Questions at the interface of a nanobody and a DUF2442 domain-containing protein

The target, a DUF2442 domain-containing protein from Alphaproteobacteria (possibly one domain of it): MIDVVKVLWVQPAGARRLRVRFSNGREGICDLSEMIGRDTPMLAPLADPGFFARAFVQMGTIAWPNGFDIDAIALHDEMLDAGRLEPALGGT
The starting binder, a nanobody of 115 residues: QVQLQESGGGLVQPGGSLRLSCAASGSTSRIYAMGWYRQPPGKQREWVATILRRGATYYADSVKGRFAISRDNAKNTVYLQMNDLKPEDTAVYYCNALTLSSESWGQGTQVTVSS

Predicted structure:
Amino acid sequence: MIDVVKVLWVQPAGARRLRVRFSNGREGICDLSEMIGRDTPMLAPLADPGFFARAFVQMGTIAWPNGFDIDAIALHDEMLDAGRLEPALGGT
Amino acid sequence: QVQLQESGGGLVQPGGSLRLSCAASGSTSRIYAMGWYRQPPGKQREWVATILRRGATYYADSVKGRFAISRDNAKNTVYLQMNDLKPEDTAVYYCNALTLSSESWGQGTQVTVSS
Repeated sequence: MIDVVKVLWVQPAGARRLRVRFSNGREGICDLSEMIGRDTPMLAPLADPGFFARAFVQMGTIAWPNGFDIDAIALHDEMLDAGRLEPALGGT
Repeated sequence: QVQLQESGGGLVQPGGSLRLSCAASGSTSRIYAMGWYRQPPGKQREWVATILRRGATYYADSVKGRFAISRDNAKNTVYLQMNDLKPEDTAVYYCNALTLSSESWGQGTQVTVSS
């Protein structure tokens, strides 16, 4: 269905922003404010900046300690459409 | 960009079962989660169940053990199997789909549990 990409690393870049590097060499900052504002119970903890900052890479996805995750394809394609991804120099 | 079509509601006796379906179309590759909500008569809409793109499932305490959410990836369709239905499960059930930039809703399907 969709080309496979994986998240290689993630770093906090603000209270509701993450810097993300993908396996295809692209990198950028995503803003998750709209996602966090939704009425979905597993998302409520992400509104706390301390909890949000505990994002980590798990099996090529971005995950949080409460078990919520975002698959890399959905994240990558949203960031690409929003103009948030740059080619990585010297990456691959 | 995502369109949702619900089906499967109806009238059922207490203890009965129904299976709701929600077919997604459009830009479905960006959906990271799909789920079901319900609005009982005279009450606020409440969360029922969610399935993540990677398959993890979550349920409200009031339905845990009786309802099961599942996905058919080939059809971009999510199901809610509702067993051991009770009068308090009577509600309009809504499917939703989440992307990072949007939230899409179906029009709802009525479930009525009554003798």

Where does the nanobody sit? It covers a patch of the target that mixes greasy and charged residues. Met35, Phe68 and Ile70 offer hydrophobic surface, with Pro41 and Met42 to one side. Around them lie many acids, including Asp69, Asp71, Asp77, Glu78 and Asp81, and one prominent base, Arg38. The binder reaches this patch with its three CDR loops and with framework residues Tyr37 and Trp47. In CDR1, Arg30 faces the acids and Tyr32 the greasy surface. In CDR2, Arg53 and Arg54 pair with Asp71 and Asp69, while Tyr58 lies against Met42. In CDR3, the backbone of residues 99, 100 and 102 hydrogen-bonds to Arg38.

Both the structures and the effects on binding come from computation, not measurement, so every outcome here is a prediction. Residues are numbered sequentially along each chain, not by an antibody scheme. Each mutant is compared with the parent, the best design so far.

1. What happens when two CDR2 residues change together, Arg54→Glu + Tyr58→Thr? Predicted binding is weaker, and the parent stays. In the parent, Arg54 forms a salt bridge with the target's Asp69 and packs against Thr61 and Asp71, while Tyr58 packs on Met42 and hydrogen-bonds to the backbone of Gly67. In the mutant, neither new side chain is placed with confidence. Putting a negative Glu beside target acids probably hurts, but the two mutations are not separated.

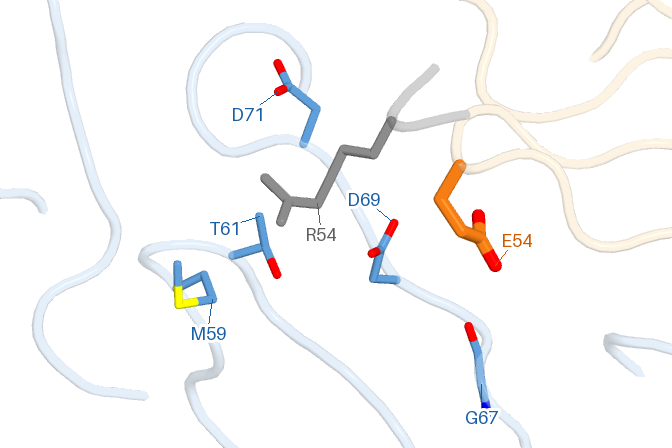
Close-up of Arg54→Glu, with the old side chain gray, the new one orange and the target's residues blue, including Thr61, Asp69 and Asp71. The close-ups each come from a single predicted structure, whose polar contacts are dashed; the description keeps to bonds found in a majority of the models.

2. Does CDR1 need its positive charge at position 30, or will Ser29→Asn + Arg30→Thr do? The mutant is computed to be neutral, about level with the parent, which is kept. Arg30 packs on the target's Asp77, Glu78 and Asp81 and forms a salt bridge with Asp81; Thr30 keeps only the packing on Asp77. Residue 29 makes slight contact before and after. The contacts lost do not explain the lack of change, and Asn29 may mask a cost at position 30.

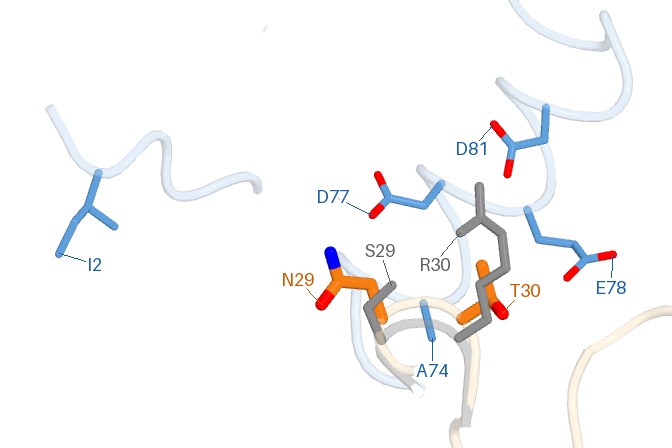
Close-up of Arg30→Thr and Ser29→Asn, with the target's Ala74, Asp77, Glu78 and Asp81.

3. What does a slightly smaller side chain do in CDR3, with Leu100→Val? It comes out ahead in the prediction, and this mutant becomes the parent. Leu100 packs on the target's Leu32, Ile70, Leu75 and Glu78; Val100 keeps Leu75 and Glu78, and the backbone hydrogen bond to Arg38 remains. Meanwhile, the binder's Tyr32 gains packing on Ile70. Perhaps the smaller Val leaves more room for that aromatic ring.

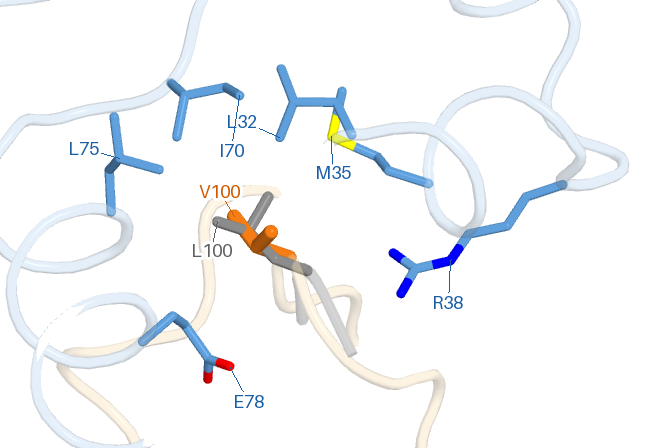
Close-up of Leu100→Val, with the target's Leu32, Arg38, Ile70, Leu75 and Glu78.

4. Can the next CDR3 residue carry a negative charge, as in Ser101→Asp? The mutation is predicted to weaken binding, so the parent is unchanged. Ser101 hydrogen-bonds to the target's Glu78 through both its backbone and its side chain. Asp101 instead packs against Glu78, and the two negative charges likely repel. A new salt bridge between the binder's Arg30 and Glu78 does not make up for this.

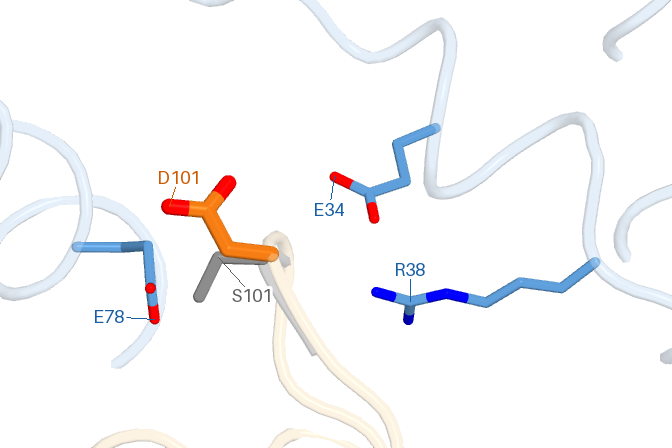
Close-up of Ser101→Asp, with the target's Glu34, Arg38 and Glu78.

5. Does position 58 in CDR2 need an aromatic ring, or is any greasy side chain enough, as in Tyr58→Leu? Computed binding goes down by a large margin, and the parent stays. Both residues pack on the target's Met42, so that contact alone does not explain the drop. The backbone hydrogen bond from Ser101 to Glu78 disappears, although Arg30 gains a salt bridge with Glu78. Leu lacks the flat ring and hydroxyl of Tyr, which may be what is missed.

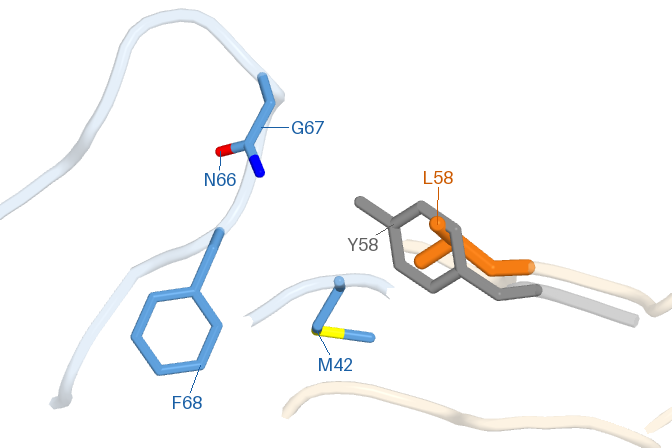
Close-up of Tyr58→Leu, with the target's Met42, Asn66, Gly67 and Phe68.

6. What if a greasy CDR1 residue at the edge of the contact becomes acidic, by Ile31→Glu? The mutant falls behind in the prediction and is not carried forward. Residue 31 makes only slight contact with the target's Asp71 and Ala74, whether it is Ile or Glu. Elsewhere, Val100 trades packing on Leu75 for packing on Leu32, and the binder's Glu103 gains a salt bridge with Arg38. A negative charge near Asp71 is a plausible reason for the loss.

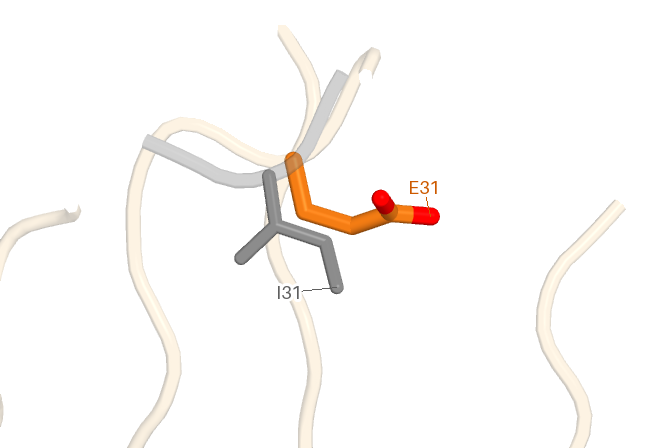
Close-up of Ile31→Glu, with no target residue close enough to be drawn.

7. Can a positive charge be added in CDR1 while another is removed from CDR2, with Ser29→Lys + Arg53→Met? Predicted binding is essentially unchanged, and the parent remains. Lys29 touches the target's Ile73 and Ala74 only lightly, much as Ser29 does. Met53 still packs on Asp71 but gives up the salt bridge that Arg53 makes there. Because the mutations come together, a small gain at one position could hide a small loss at the other.

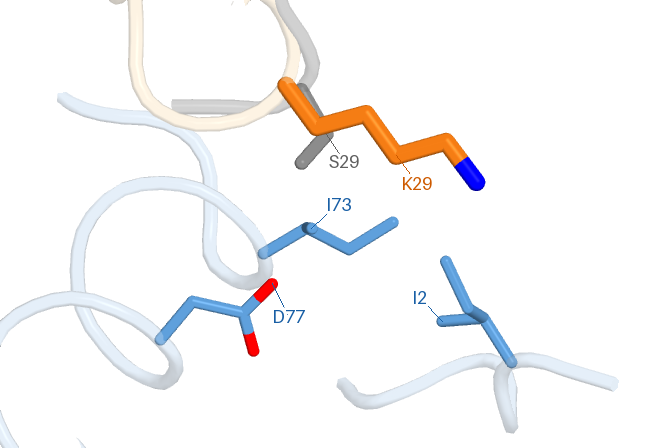
Close-up of Ser29→Lys, with the target's Ile2, Ile73 and Asp77.

8. Is the hydroxyl of the CDR1 tyrosine needed, or does Tyr32→Phe serve as well? The mutation is computed to be favorable, and the mutant is the new parent. Tyr32 packs on the target's Met35, Phe68 and Ile70 and hydrogen-bonds to Arg38. Phe32 keeps all the packing and loses the hydrogen bond, while Arg30 adds a salt bridge with Glu78. A fully nonpolar ring probably suits these greasy neighbors better.

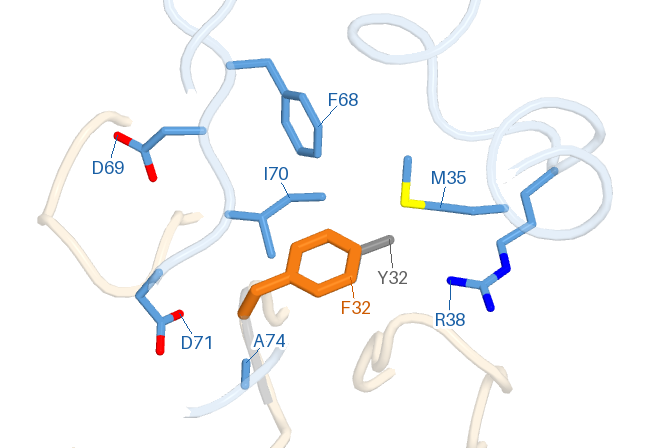
Close-up of Tyr32→Phe, with the target's Met35, Arg38, Phe68 and Ile70.

9. What follows from swapping one base for another in CDR1 and neutralizing an acid in CDR3, by Arg30→Lys + Glu103→Gln? Predicted binding is stronger, and this mutant becomes the parent. Lys30 keeps the salt bridge with the target's Asp81 and packing on Asp77 and Glu78, but loses the salt bridge with Glu78. Gln103 packs on Arg38, as Glu103 does. Tyr37, Trp47 and Arg54 gain packing on Asp39, Met42 and Asp71, while Val100 loses Leu75. Which mutation brings the gain is not resolved here.

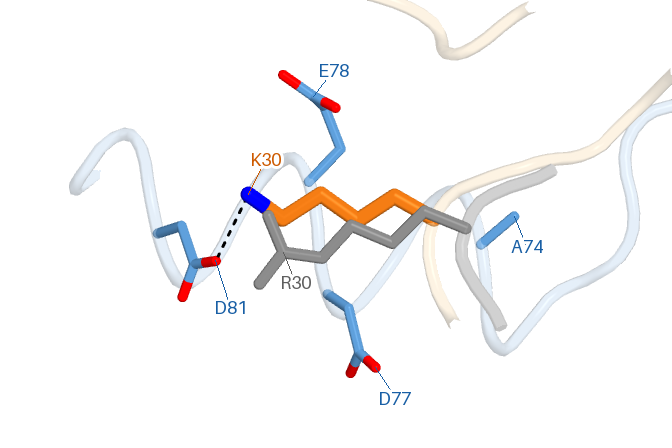
Close-up of Arg30→Lys, with the target's Ala74, Asp77, Glu78 and Asp81.

10. Does a CDR3 residue that bonds through its backbone still need its side chain, as tested by Ser102→Gly? The mutation is computed to be unfavorable, and the parent is retained. The backbone hydrogen bond to the target's Arg38 is present before and after. Ser101 even gains a backbone hydrogen bond to Glu78, though Arg54 loses its packing on Asp71. These contacts do not clearly explain the result; glycine's greater flexibility may play a part.

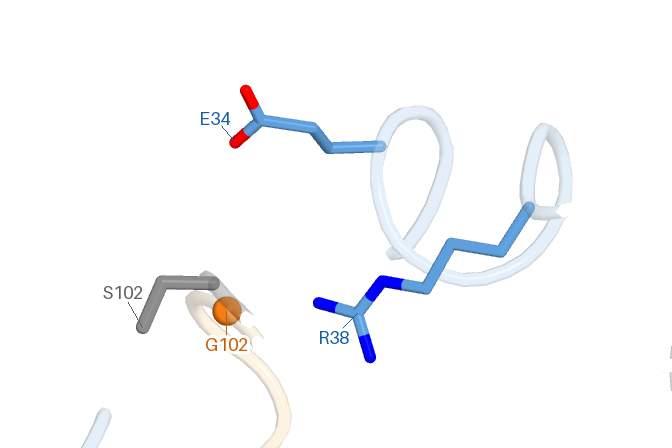
Close-up of Ser102→Gly, with the target's Glu34 and Arg38.

11. Is a larger, greasier residue useful at the start of this CDR3 contact, as in Thr99→Ile? Computed binding neither rises nor falls noticeably, so the parent stays. Residue 99 keeps its backbone hydrogen bond to the target's Arg38, and Ile99 adds packing on Glu78. Lys30 also gains a salt bridge with Glu78, but Arg54 loses packing on Asp71 and Val100 loses packing on Leu32. The gains and losses may simply offset one another.

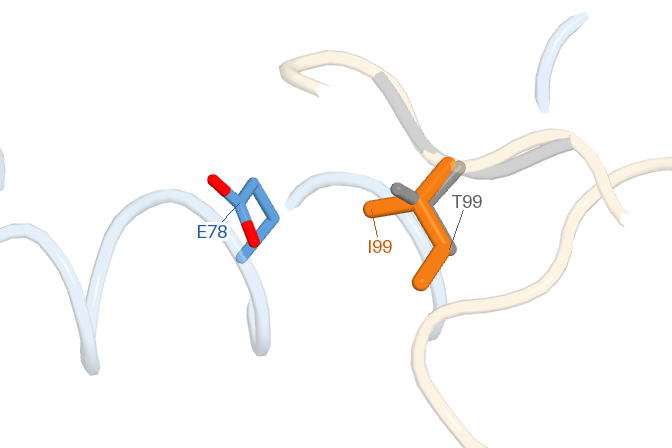
Close-up of Thr99→Ile, with the target's Glu78.

12. What if CDR1 gives up its charge for a ring while CDR2 is altered at two places, by Lys30→Phe + Thr50→Val + Leu52→Asn? This mutant is predicted to bind far more weakly, and the parent holds. Phe30 packs on the target's Asp77, Glu78 and Asp81 but cannot form Lys30's salt bridge with Asp81. Val50 retains only light contact with Met42, and Asn52 exchanges packing on Phe68 for a hydrogen bond to Asp69. Trp47 also loses Met42. The lost charge pairing and greasy packing both probably matter, but their shares are unknown.

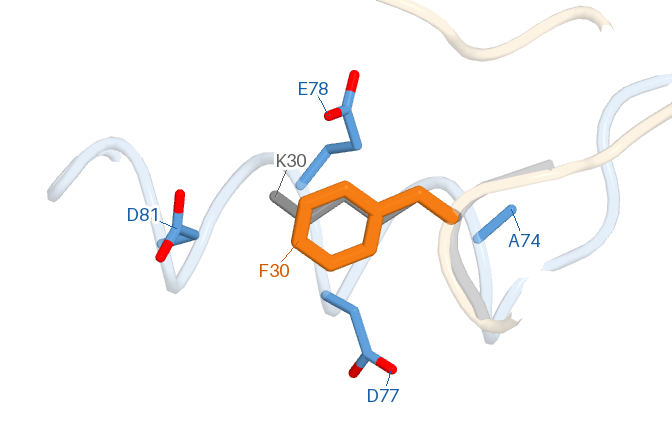
Close-up of Lys30→Phe, with the target's Ala74, Asp77, Glu78 and Asp81.

13. How does position 101 in CDR3 take a long, positive side chain, Ser101→Lys? It comes out level with the parent in the prediction, and the parent is kept. Ser101 hydrogen-bonds to the target's Glu78 and packs on it. Lys101 keeps the packing and hydrogen-bonds to the backbone of Asp31 instead, while Thr99 gains a hydrogen bond to Glu78. A positive charge is at least compatible with this acidic neighborhood.

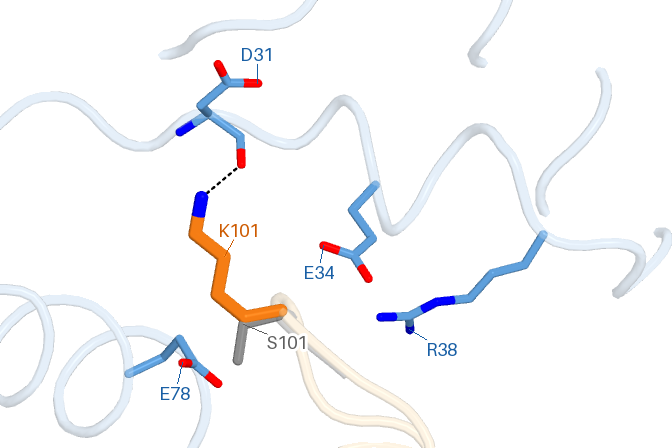
Close-up of Ser101→Lys, with the target's Asp31, Glu34, Arg38 and Glu78.

14. Can the binder do without two of its aromatic rings, as in Phe32→Asp + Tyr58→Pro? Computed binding drops sharply, and the parent stays. Phe32 packs on the target's Met35, Phe68 and Ile70; Tyr58 packs on Met42 and hydrogen-bonds to the backbone of Gly67. Neither replacement is placed reliably in the model. A charged Asp is a poor match for greasy surface, though the share of each mutation cannot be told.

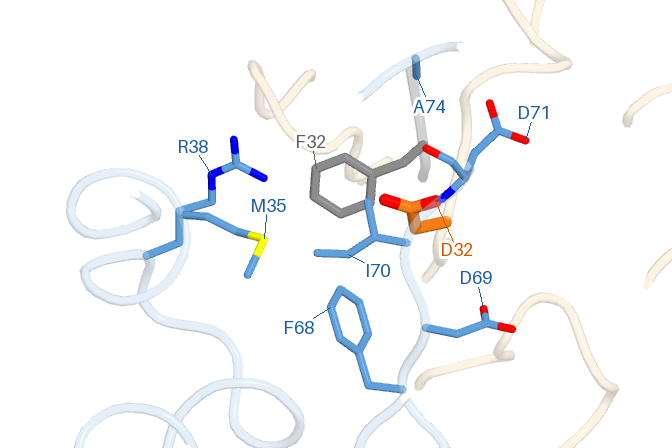
Close-up of Phe32→Asp, with the target's Met35, Phe68, Ile70 and Asp71.

15. What comes of three changes across CDR1 and CDR2, Ala33→Gly + Arg54→Thr + Tyr58→Phe? Together they are predicted to strengthen binding, and the mutant becomes the parent. Residue 33 has no steady target contact either way. Thr54 gives up packing on the target's Thr61 and Asp71 but hydrogen-bonds to Asp69 and packs on it. Phe58 keeps Met42 and packs on Gly67, without Tyr58's hydrogen bond. Leu52 gains packing on Asp69. Keeping a ring at position 58 probably helps, but the gain belongs to the set.

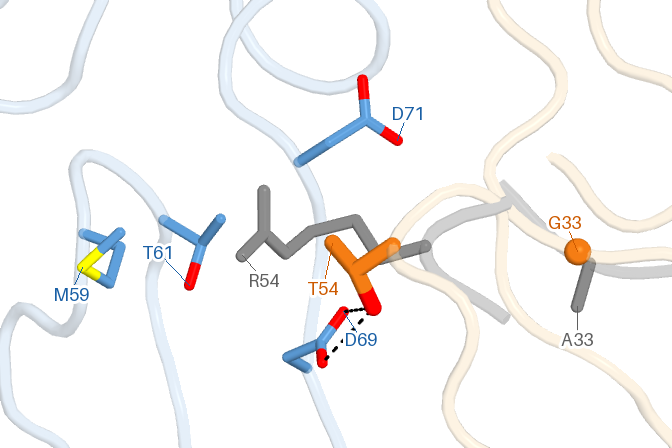
Close-up of Arg54→Thr and Ala33→Gly, with the target's Met59, Thr61, Asp69 and Asp71.

16. Does it matter whether position 103 in CDR3 is neutral or negative, as probed by Gln103→Glu? The prediction shows no real difference, and the parent is retained. Both side chains pack on the target's Arg38. Tyr37 shifts its hydrogen bond from the side chain of Asp39 to the backbone of the same residue. Glu103 is opposite in charge to Arg38, yet no salt bridge appears, which may be why nothing is gained.

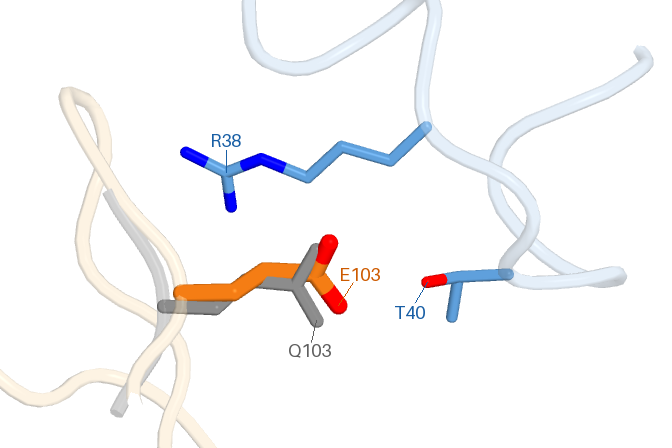
Close-up of Gln103→Glu, with the target's Arg38 and Thr40.

The best design overall is the parent left standing after the Gln103→Glu comparison, and its predicted binding is far stronger than that of the starting nanobody: QVQLQESGGGLVQPGGSLRLSCAASGSTSKIFGMGWYRQPPGKQREWVATILRTGATFYADSVKGRFAISRDNAKNTVYLQMNDLKPEDTAVYYCNALTVSSQSWGQGTQVTVSS

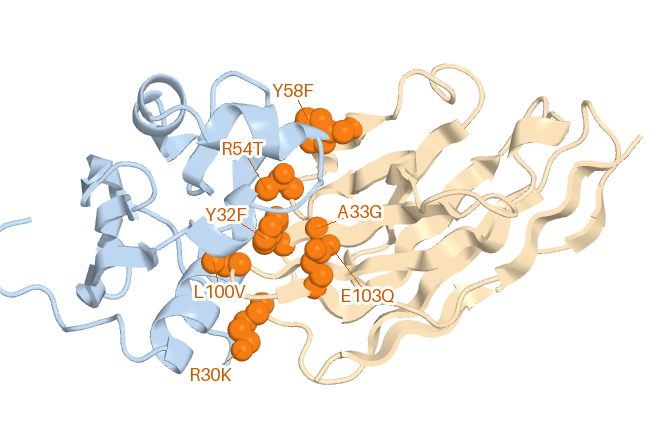
The whole final complex, with the target pale blue, the binder pale orange and the side chains that differ from the start shown as orange spheres.

What does this target want from a binder? The predictions favor rings over its greasy surface. At position 32, Phe is preferred to Tyr against Met35, Phe68 and Ile70. Position 58 also favors a ring: Leu alone costs a great deal, and Phe appears in a favorable set.

Facing the acids, a base at position 30 is a sound choice. Lys belongs to a favorable pair, although Thr, tested with a second mutation, costs little. Arg53 pairs with Asp71, but Met is tolerated there alongside Lys29. At position 54, Thr works within a favorable set.

In CDR3, Val is preferred to Leu at position 100, and Ser to Gly at 102. Position 101 accepts Ser or Lys, 99 accepts Thr or Ile, and 103 accepts Gln or Glu.

The clearest thing to avoid is new negative charge near the target's acids: Asp at 101 and Glu at 31 each weaken predicted binding alone, and Glu at 54 does so in a pair. Removing the rings at 32 and 58 together is also heavily disfavored.